# An antibody Fv against a ribonuclease P protein

An aspartate in a loop of the target met both a side chain and the backbone of the starting antibody, in a site otherwise rich in arginines and leucines. The target was the ribonuclease P protein component of an unclassified Acidobacteriota bacterium. Every structure and binding outcome described here was computed, not measured.

Target sequence: MPGPDAHQERSSRSQTQACQGSQATHRVKGDARYRPQDRIRTRSEYKVIYDKGQRIPSASFVLFVMRNAVGRPRLGITATRRIGGAVQRNRAKRLVREIFRRHKADIDSVDIVVNARAALPGAVYARLEAEFLSRLRQFRRKTP

Starting Fv: VH: QVQLQESGPGLVAPSQSLSITCTVSGFILAWSNINWVRQPPGKGLEWLGMIRLNGDTAYNSALKSRLSISKDNSKSQVFLKMNSLHTDDTARYYCARSQLYNLEYWGQGTTLTVSS VL: DIVLTQSPASLSASVGETVTITCRASGNLNYDLAWYQQKQGKSPQLLVYYAKDLEDGVPSRFSGSGSGTQYSLKINSLQPEDFGSYYCQHGDPSSLTFGGGTKLEIK

Backbone model:
């Protein structure tokens, strides 16, 4: 069951900053952020989840889900060139991260790896959200 | 083996306070979200509030001023406190574990009667 | 605040019949609607989540459907054990709410 590493390399991106400095408040959504502690980051972490996690396939992605002991949900995303170029891969990551941020306070203490499929970057957000939550609920939690 | 069990005083006078304990087993409370739901006799279900794995709480807005939910992870216990009881607080009180807003495991409930 | 309105409030039916219970929401639920069964004297049990997905162990004669603000639970070929009360439920990060319930009685 070889899983390719997530392509985490930052593409060089210029951010077009809005010129509106008219006191727009910076919104800090503490609990809604995708913070460093929310991330599955290392290849060894991904490998454990791919090897021992429950595989839950779906139209837009495959989930790999495994209970963790850190007391919060964590998210990893893998998006290979099979789903498209850098724009498509980054879009896939943004969509999944947004869904996770919205619901993370109410997800159990699990590690979730989302292995993106070609349909993911083009998915309508509401349908992708429903798909993600439905599949995550199929995770069969055993007694601790 | 997931189990939730409520225990409370059974009978309480009006204007007093209620304290109900939910004791859980077969899962780790610190990794789970727990809700309180009540059901007056012959009536429907009413969500009271929840406590999240991280200790954050949310409450039914109509009852918020009278409710407090807390927990002790080391004892696997969740506590519901309700102040200023009325006779219409008479109900069966349940605790339930949720995942993604759905109540997948429920206790058997404990009955509270508020009567002079 | 989302309000859920169930209909009918009560329903009489015979074993073998097919019934449909509806749940109407005051706003778009984006499929985030669950159904619970409560048999007399017992705790509620989750039947359906995300509008149409069956909880493990729930018979296939139950099916959920709907989108937006309109959702339904259908019970094909009623069995004696299906009589009781049914509740729809929606939740989001701030709150959970139940419909008023539908009591399904044997005719």
């Amino acid at each position: 069951m070889p899983g390719p590493d997530a392509h985490q390399e930052r593409s060089s991106r210029s951010q077009t900053q809005a010129c509106q400095g008219s006191q727009a408040t910076h919104r800090v959504k503490g609990d809604a952020r995708y913070r460093p502690q929310d991330r599955i980051r290392t290849r060894s972490e991904y490998k454990v989840i791919y090897d021992k996690g429950q595989r839950i396939p779906s139209a837009s992605f495959v989930l790999f889900v495994m209970r963790n002991a850190v007391g919060r949900p964590r998210l990893g995303i893998t998006a290979t060139r099979r789903i498209g170029g850098a724009v498509q891969r980054n879009r896939a990551k943004r969509l999944v991260r947004e869904i996770f941020r919205r619901h993370k306070a109410d997800i159990d203490s699990v590690d979730i790896v989302v292995n993106a499929r070609a349909a993911l970057p083009g998915a309508v957000y509401a349908r992708l959200e429903a798909e993600f939550l439905s599949r995550l609920r199929q995770f069969r939690r055993k007694t601790p | 083996q997931v189990q939730l069990q409520e225990s409370g005083p059974g009978l309480v006078a009006p204007s007093q306070s209620l304290s109900i304990t939910c004791t859980v087993s077969g899962f780790i409370l610190a990794w789970s979200n727990i809700n309180w739901v009540r059901q007056p006799p012959g009536k429907g279900l009413e969500w009271l509030g929840m406590i999240r794995l991280n200790g954050d709480t949310a409450y039914n807005s109509a009852l918020k001023s009278r409710l407090s939910i807390s927990k002790d992870n080391s004892k696997s216990q969740v506590f519901l406190k309700m102040n200023s009881l009325h006779t219409d607080d008479t109900a069966r009180y349940y605790c339930a574990r949720s995942q993604l807003y759905n109540l997948e495991y429920w206790g058997q409930g404990t009955t509270l009667t508020v009567s002079s | 605040d989302i309000v859920l309105t169930q209909s009918p409030a009560s329903l009489s039916a015979s074993v073998g019949e097919t019934v449909t219970i509806t749940c109407r929401a005051s706003g778009n639920l984006n499929y985030d609607l669950a159904w619970y069964q409560q048999k007399q004297g017992k705790s509620p049990q989750l039947l359906v989540y995300y509008a149409k997905d069956l909880e493990d162990g729930v018979p296939s004669r139950f099916s959920g459907s709907g989108s937006g603000t309109q959702y339904s639970l259908k019970i094909n070929s009623l069995q004696p054990e299906d009589f009781g009360s049914y509740y729809c439920q929606h939740g989001d990060p701030s709150s959970l709410t139940f419909g008023g319930g539908t009591k399904l009685e044997i005719k």

The prefixes H: and L: mark the binder's heavy and light chains, and unprefixed residues belong to the target. Numbering is sequential along each chain, not by an antibody scheme.

That aspartate, Asp106, lay in the loop from Ala105 to Ser109, which faced the heavy-chain CDRs. CDR-H3 also reached the helix carrying Leu133, Leu136 and Arg137, as did the light chain. Each design was made from, and compared with, the best one so far, called the parent sequence.

## CDR-H3 between loop and helix

H:Leu100Lys was predicted to be severely damaging. This CDR-H3 leucine had rested against Ile107, Leu133, Leu136 and Arg137, with backbone hydrogen bonds to Asp106 and Arg137. With lysine, no reliable binding arrangement emerged. A positive charge probably suited neither the hydrophobic surroundings nor the neighboring arginine, and the starting sequence remained the parent.

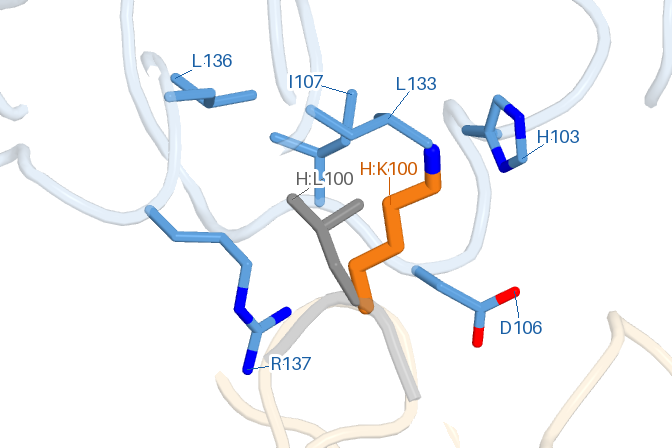
H:Leu100Lys on the parent's pose near Ile107, Leu133 and Leu136, with the old side chain gray, the new one orange and target residues blue. Each close-up shows one of several predicted models, with close polar atoms joined by dashes; the description keeps to bonds found in a majority of the models.

H:Gln99Glu + L:Asp53Met made a far poorer predicted binder, whose position on the target was uncertain. H:Gln99 had made a backbone hydrogen bond to Arg137, and L:Asp53 in CDR-L2 had hydrogen-bonded to Ser134. Glutamate brought negative charge near Asp106 and Asp108, while methionine removed a good hydrogen-bond acceptor. Either could have been responsible, and neither was kept.

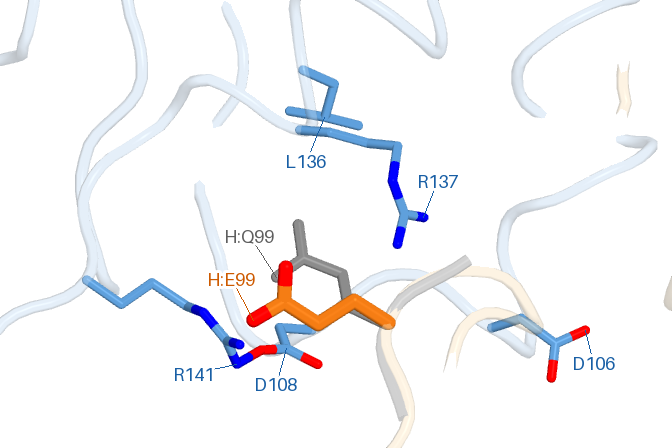
H:Gln99Glu superposed on the parent's pose, with Asp106, Asp108 and Arg137.

## CDR-H1 and CDR-H3 around the acidic loop

With H:Ser32Tyr, the modelled interface improved. The CDR-H1 serine had no consistent partner, whereas tyrosine hydrogen-bonded to Arg67 on a target strand and lay against Asp108. Its length and polar tip apparently bridged a gap that serine could not. Next door, H:Asn33 gained hydrogen bonds to Asp106 and the Ala105 backbone, although H:Asn102 lost its packing against Arg137. This design became the parent sequence.

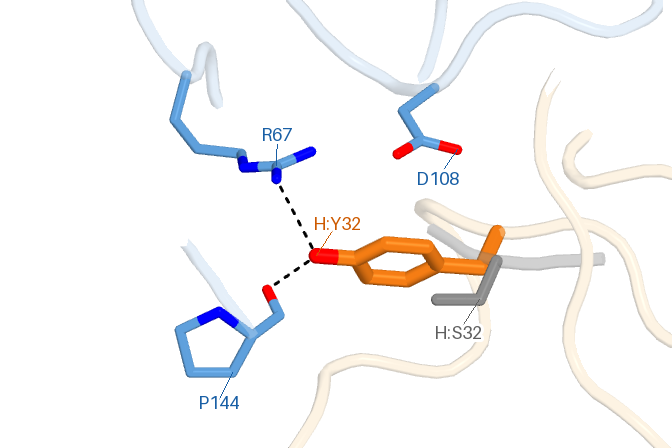
H:Ser32Tyr beside Arg67 and Asp108.

H:Leu100Tyr underperformed badly in silico and was discarded. The parent's leucine had nestled among Ile107, Leu133 and Leu136, but the tyrosine variant could not be placed with any certainty. The ring that served at H:32 was probably too bulky and too polar at its tip for this hydrophobic recess.

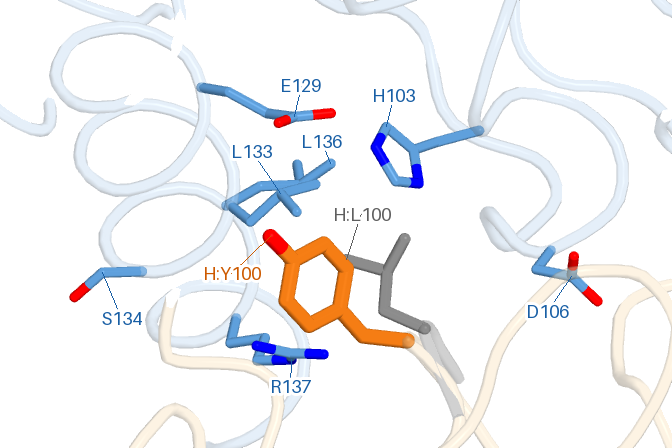
H:Leu100Tyr overlaid on the parent's pose, near Asp106, Leu133, Leu136 and Arg137.

H:Asn33Tyr was predicted to be strongly deleterious. Asparagine had hydrogen-bonded to Asp106 and the Ala105 backbone, and without it the model settled on no dependable complex. A large ring presumably could not reproduce the close fit of a short amide against the loop, so asparagine stayed.

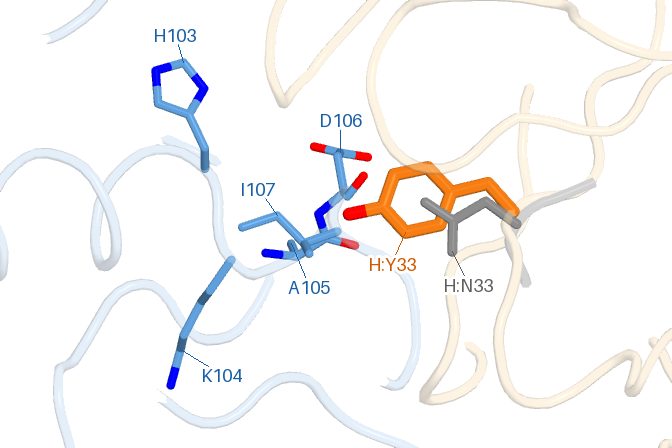
H:Asn33Tyr on the parent's pose, facing Ala105 and Asp106.

## The light-chain rim and the core beside it

L:Leu54Met was predicted to be neutral. The CDR-L2 leucine had only grazed Arg141, and methionine made no lasting contact. This exchange of hydrophobic side chains at the margin evidently had little to disturb, and the parent sequence was unchanged.

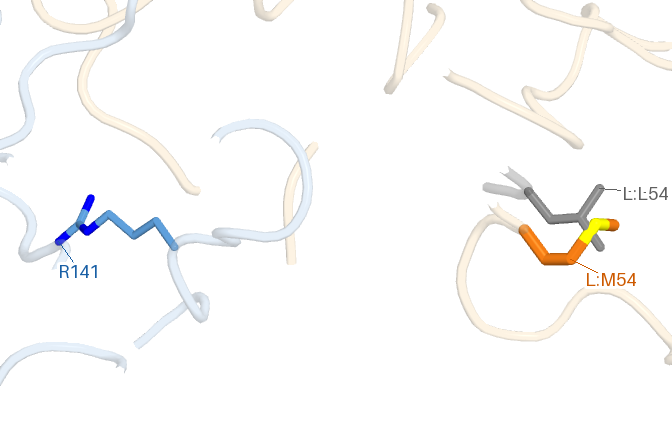
L:Leu54Met with Arg141.

Under H:Leu100Gly, the modelled interface deteriorated sharply, leaving no trustworthy pose. Glycine could in principle keep the backbone hydrogen bond to Asp106, but it had no side chain to offer Ile107, Leu133 and Leu136, and it probably loosened CDR-H3. Together with lysine and tyrosine, it suggested a need for a medium-sized, nonpolar side chain. Leucine was retained.

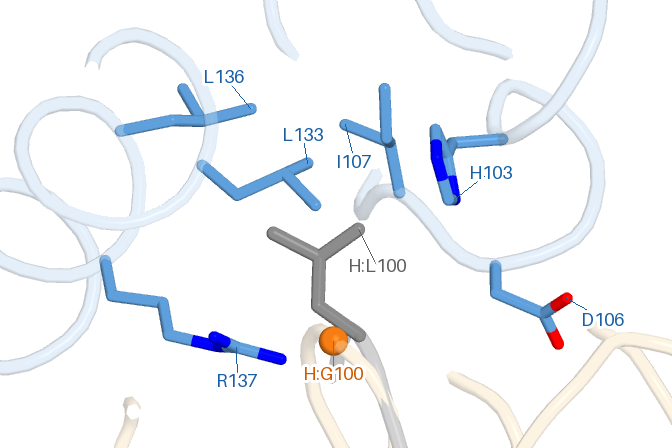
H:Leu100Gly superposed on the parent's pose, among Asp106, Ile107, Leu133 and Leu136.

H:Asn33Glu gave a much poorer predicted binder and was dropped. The hydrogen bonds to Ala105 and Asp106 gave way to an ill-defined complex. Glutamate's charged side chain cannot donate hydrogen bonds and would be repelled by Asp106. Since tyrosine also fared badly, both compact size and a neutral donor group seemed to matter.

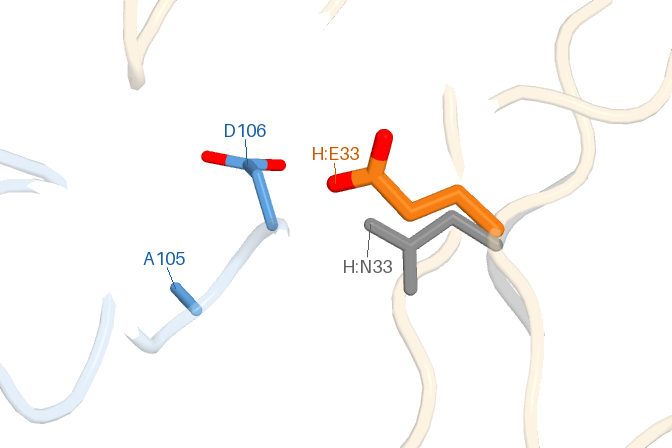
H:Asn33Glu laid over the parent's pose, next to Ala105 and Asp106.

L:Asn30Asp was predicted to be highly damaging. This CDR-L1 asparagine had touched Ala126 and hydrogen-bonded to its backbone and to Glu129, whereas the variant had no reliable placement. Aspartate has nearly the same shape, so the likely cause was exchanging a donor for a negative charge beside Glu129. The mutation was not carried forward.

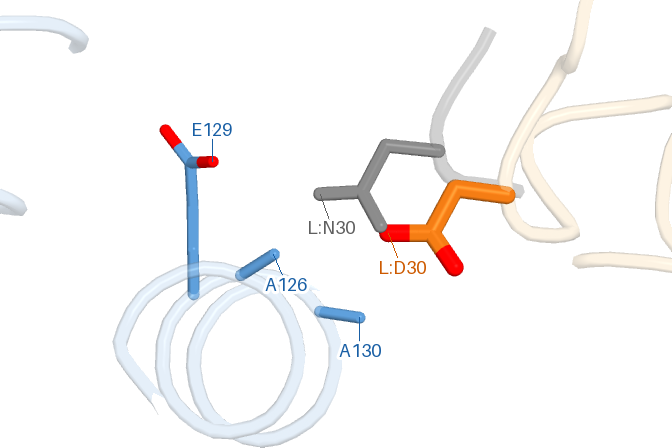
L:Asn30Asp with Ala126, Glu129 and Ala130.

## The heavy chain near Asp108 and Ser109

H:Gln99Thr outperformed the parent sequence in silico by a wide margin, and replaced it. Glutamine had by then been pressing against Asp108, while threonine only brushed Asp106 and Asp108. An unfavorable approach between H:Glu104 and Asp108, both negative, also disappeared. The shorter, branched side chain may have eased crowding and let CDR-H3 settle with less repulsion, though the contacts only partly explained so large a gain.

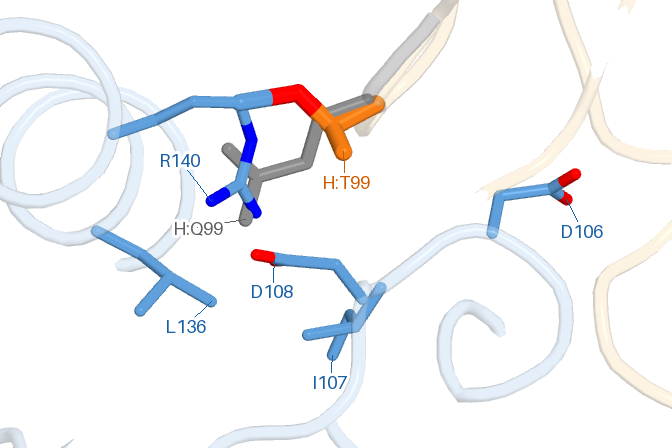
H:Gln99Thr near Asp106, Ile107 and Asp108.

H:Leu53Ala + L:Glu55Asn was predicted to be very deleterious. In CDR-H2, alanine lost the leucine's contact with Asp108. In CDR-L2, asparagine skimmed Arg141 where glutamate had no regular partner. The binder shifted: H:Thr99 gained a hydrogen bond to Asp108 and H:Trp31 reached Gly71, but the tryptophan lost Arg67 and its backbone hydrogen bond with Ser109. The leucine may have braced this edge, but the mutations' effects could not be separated. Both were discarded.

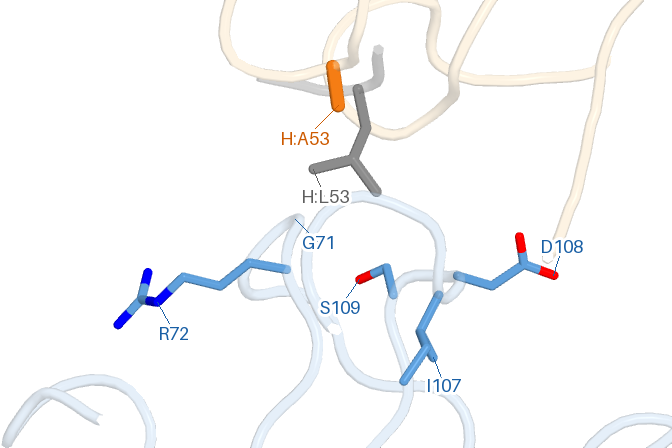
H:Leu53Ala beside Ile107, Asp108 and Ser109.

H:Trp31Tyr was predicted to be tolerated, with no clear gain. Like tryptophan, tyrosine lay against Arg67, Ala69 and Ser109 and kept the backbone hydrogen bond with Ser109, and it also touched Gly71. Either aromatic ring seemed able to cover this patch. The parent sequence kept its tryptophan.

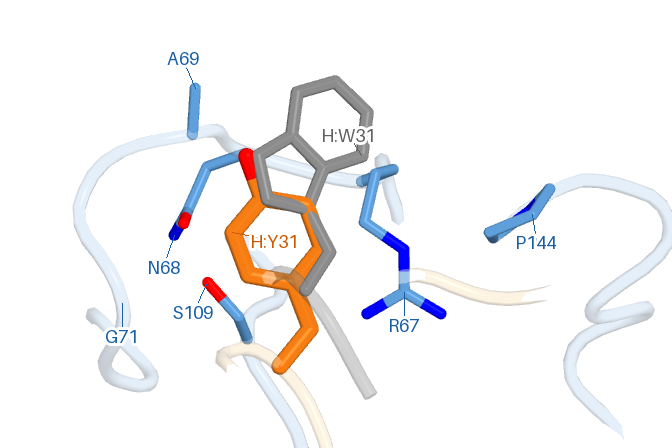
H:Trp31Tyr against Arg67, Ala69, Gly71 and Ser109.

## The helices facing CDR-H3 and the light chain

H:Ile34Val + H:Asn102Leu was predicted to be beneficial. Neither residue at H:34 in CDR-H1 made steady contact with the target. At H:102 in CDR-H3, leucine gave up asparagine's hydrogen bond to Arg137 but still lay against it. The pose moved, and H:Leu100 lost touch with Leu133. Leucine may have suited the nonpolar stem of the arginine, or valine may have adjusted the antibody's internal packing, but neither was tested alone. Both entered the parent sequence.

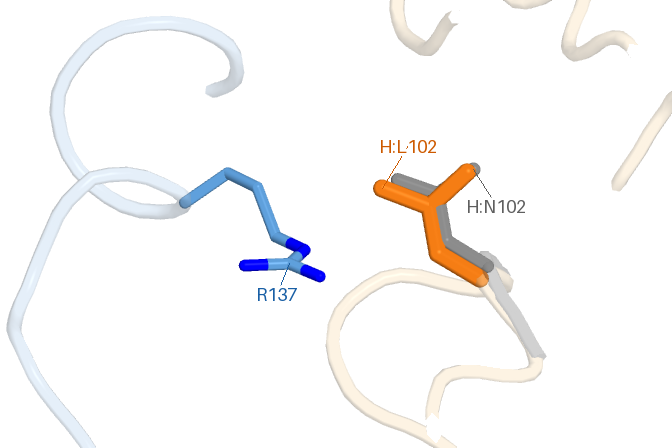
H:Asn102Leu beside Arg137, with the earlier binder overlaid on the new pose.

L:Tyr50Leu underperformed in silico and was set aside. The CDR-L2 tyrosine had spanned Ala130, Leu133 and Ser134, whereas leucine reached only Ser134 in an altered pose. A broad ring apparently covered this helix face better than a smaller aliphatic group.

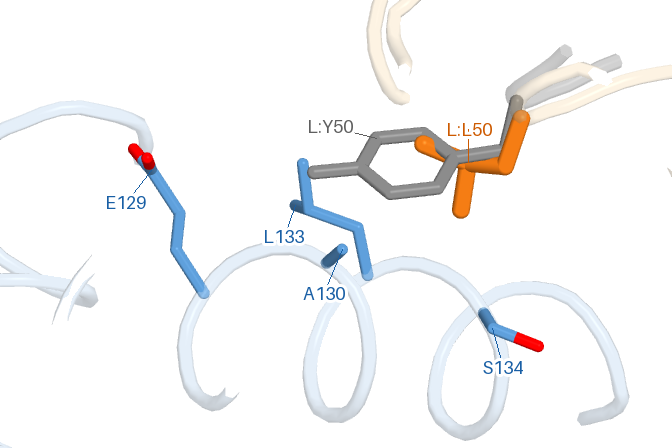
L:Tyr50Leu along Ala130, Leu133 and Ser134.

With L:Pro93Asn, the modelled interface deteriorated. The CDR-L3 proline had sat against Arg102 and His103, but asparagine met Lys29 instead as the binder moved. Proline probably supplied both a nonpolar surface and a fixed loop shape, and it stayed in the parent sequence.

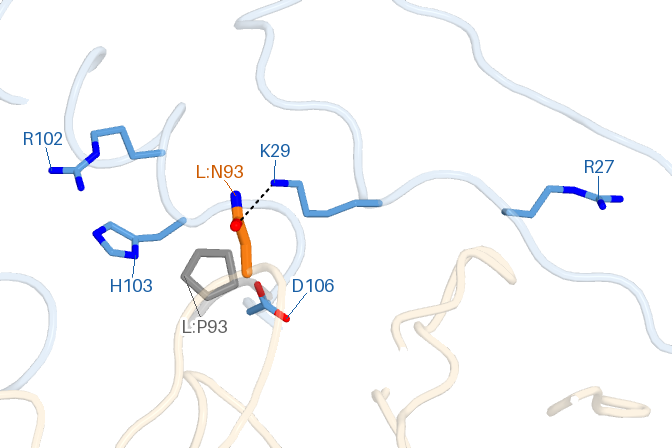
L:Pro93Asn with Lys29, Arg102 and His103.

## The heavy-chain CDRs along the target's loops

H:Leu53Pro + H:Asp56Ser yielded a far poorer predicted binder. Proline left Asp108 and barely reached Ala105, while H:56, also in CDR-H2, had no steady partner before or after. The binder was displaced, losing the hydrogen bonds from H:Trp31, H:Asn33 and H:Leu100 to the backbones of Ser109, Ala105 and Asp106, respectively. New contacts with Gly71, Leu133 and the same aspartate evidently did not compensate. Proline may have distorted CDR-H2, although a role for serine was not excluded. Neither mutation was kept.

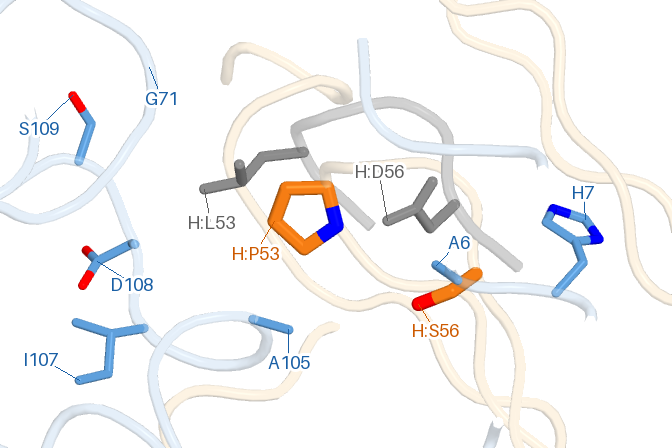
H:Leu53Pro + H:Asp56Ser, with Ala105, Ile107, Asp108 and Ser109.

H:Trp31Phe + H:Thr99Asn was predicted to be severely damaging. Phenylalanine touched Ala69, Gly71 and Ser109 but lost Arg67 and the backbone hydrogen bond with Ser109. Asparagine lay against Arg140, whereas threonine had by then rested on Arg141. In the shifted pose, L:Tyr50 lost Leu133, while H:Leu100 regained it, H:Tyr101 hydrogen-bonded to Asp106 and L:Tyr49 reached Arg141. A ring without a polar group, the loss of threonine's branched shape, or both could have been at fault. The parent sequence stood.

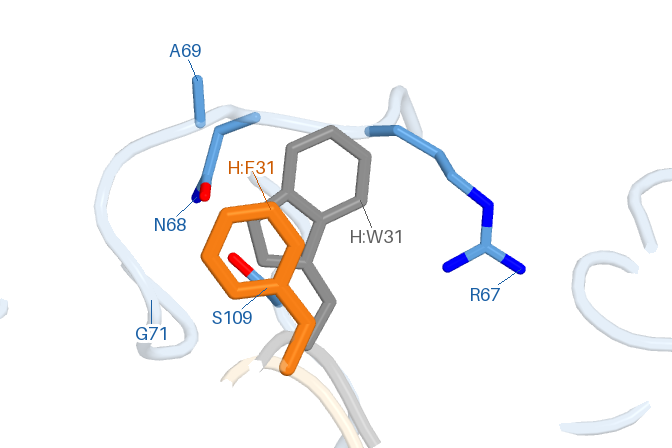
H:Trp31Phe near Arg67, Ala69, Gly71 and Ser109.

## What the target asked of a binder

The best design carried H:Ser32Tyr + H:Ile34Val + H:Gln99Thr + H:Asn102Leu and was a far better predicted binder than the start, with a well-defined modelled interface.

Best sequence: VH: QVQLQESGPGLVAPSQSLSITCTVSGFILAWYNVNWVRQPPGKGLEWLGMIRLNGDTAYNSALKSRLSISKDNSKSQVFLKMNSLHTDDTARYYCARSTLYLLEYWGQGTTLTVSS VL: DIVLTQSPASLSASVGETVTITCRASGNLNYDLAWYQQKQGKSPQLLVYYAKDLEDGVPSRFSGSGSGTQYSLKINSLQPEDFGSYYCQHGDPSSLTFGGGTKLEIK

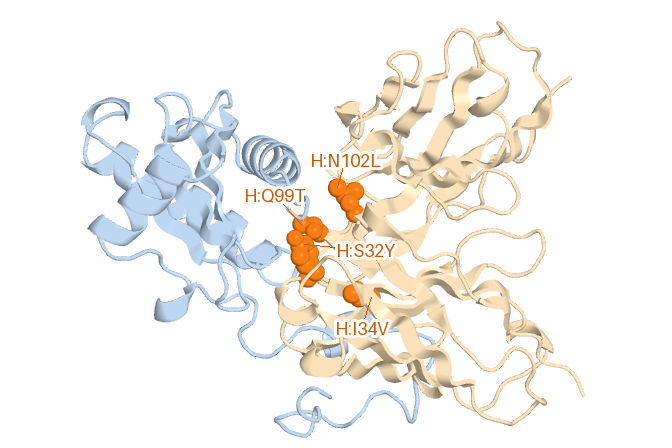
The whole final complex, with the target pale blue, the binder pale orange and side chains that differ from the start as orange spheres.

At the center, the predictions favored leucine at H:100, against Ile107, Leu136 and Arg137, with its backbone bonded to Asp106. Along the acidic loop they favored small, uncharged polar residues: asparagine at H:33 and threonine at H:99. H:Arg52, which formed a salt bridge with Asp106, and H:Tyr101, which hydrogen-bonded to His103, completed this region but were never varied.

Around the center, the predictions favored aromatic coverage, with tryptophan or tyrosine at H:31, tyrosine at H:32 for Arg67, and tyrosine at L:50 on the helix. They also preferred asparagine at L:30 and proline at L:93. In the final model, Arg137 was flanked by H:Leu102 and L:Tyr49 and formed salt bridges with H:Glu104 and L:Glu55. Support for leucine at H:53 and H:102, and valine at H:34, came only from paired mutations.

The predictions argued against a charged, bulky or absent side chain at H:100, a large ring at H:33, and acidic residues at H:33 or L:30, where they would face Asp106 or Glu129. They also disfavored designs that gave up hydrogen bonds to the backbone of the Ala105 to Ser109 loop, even when new contacts appeared elsewhere.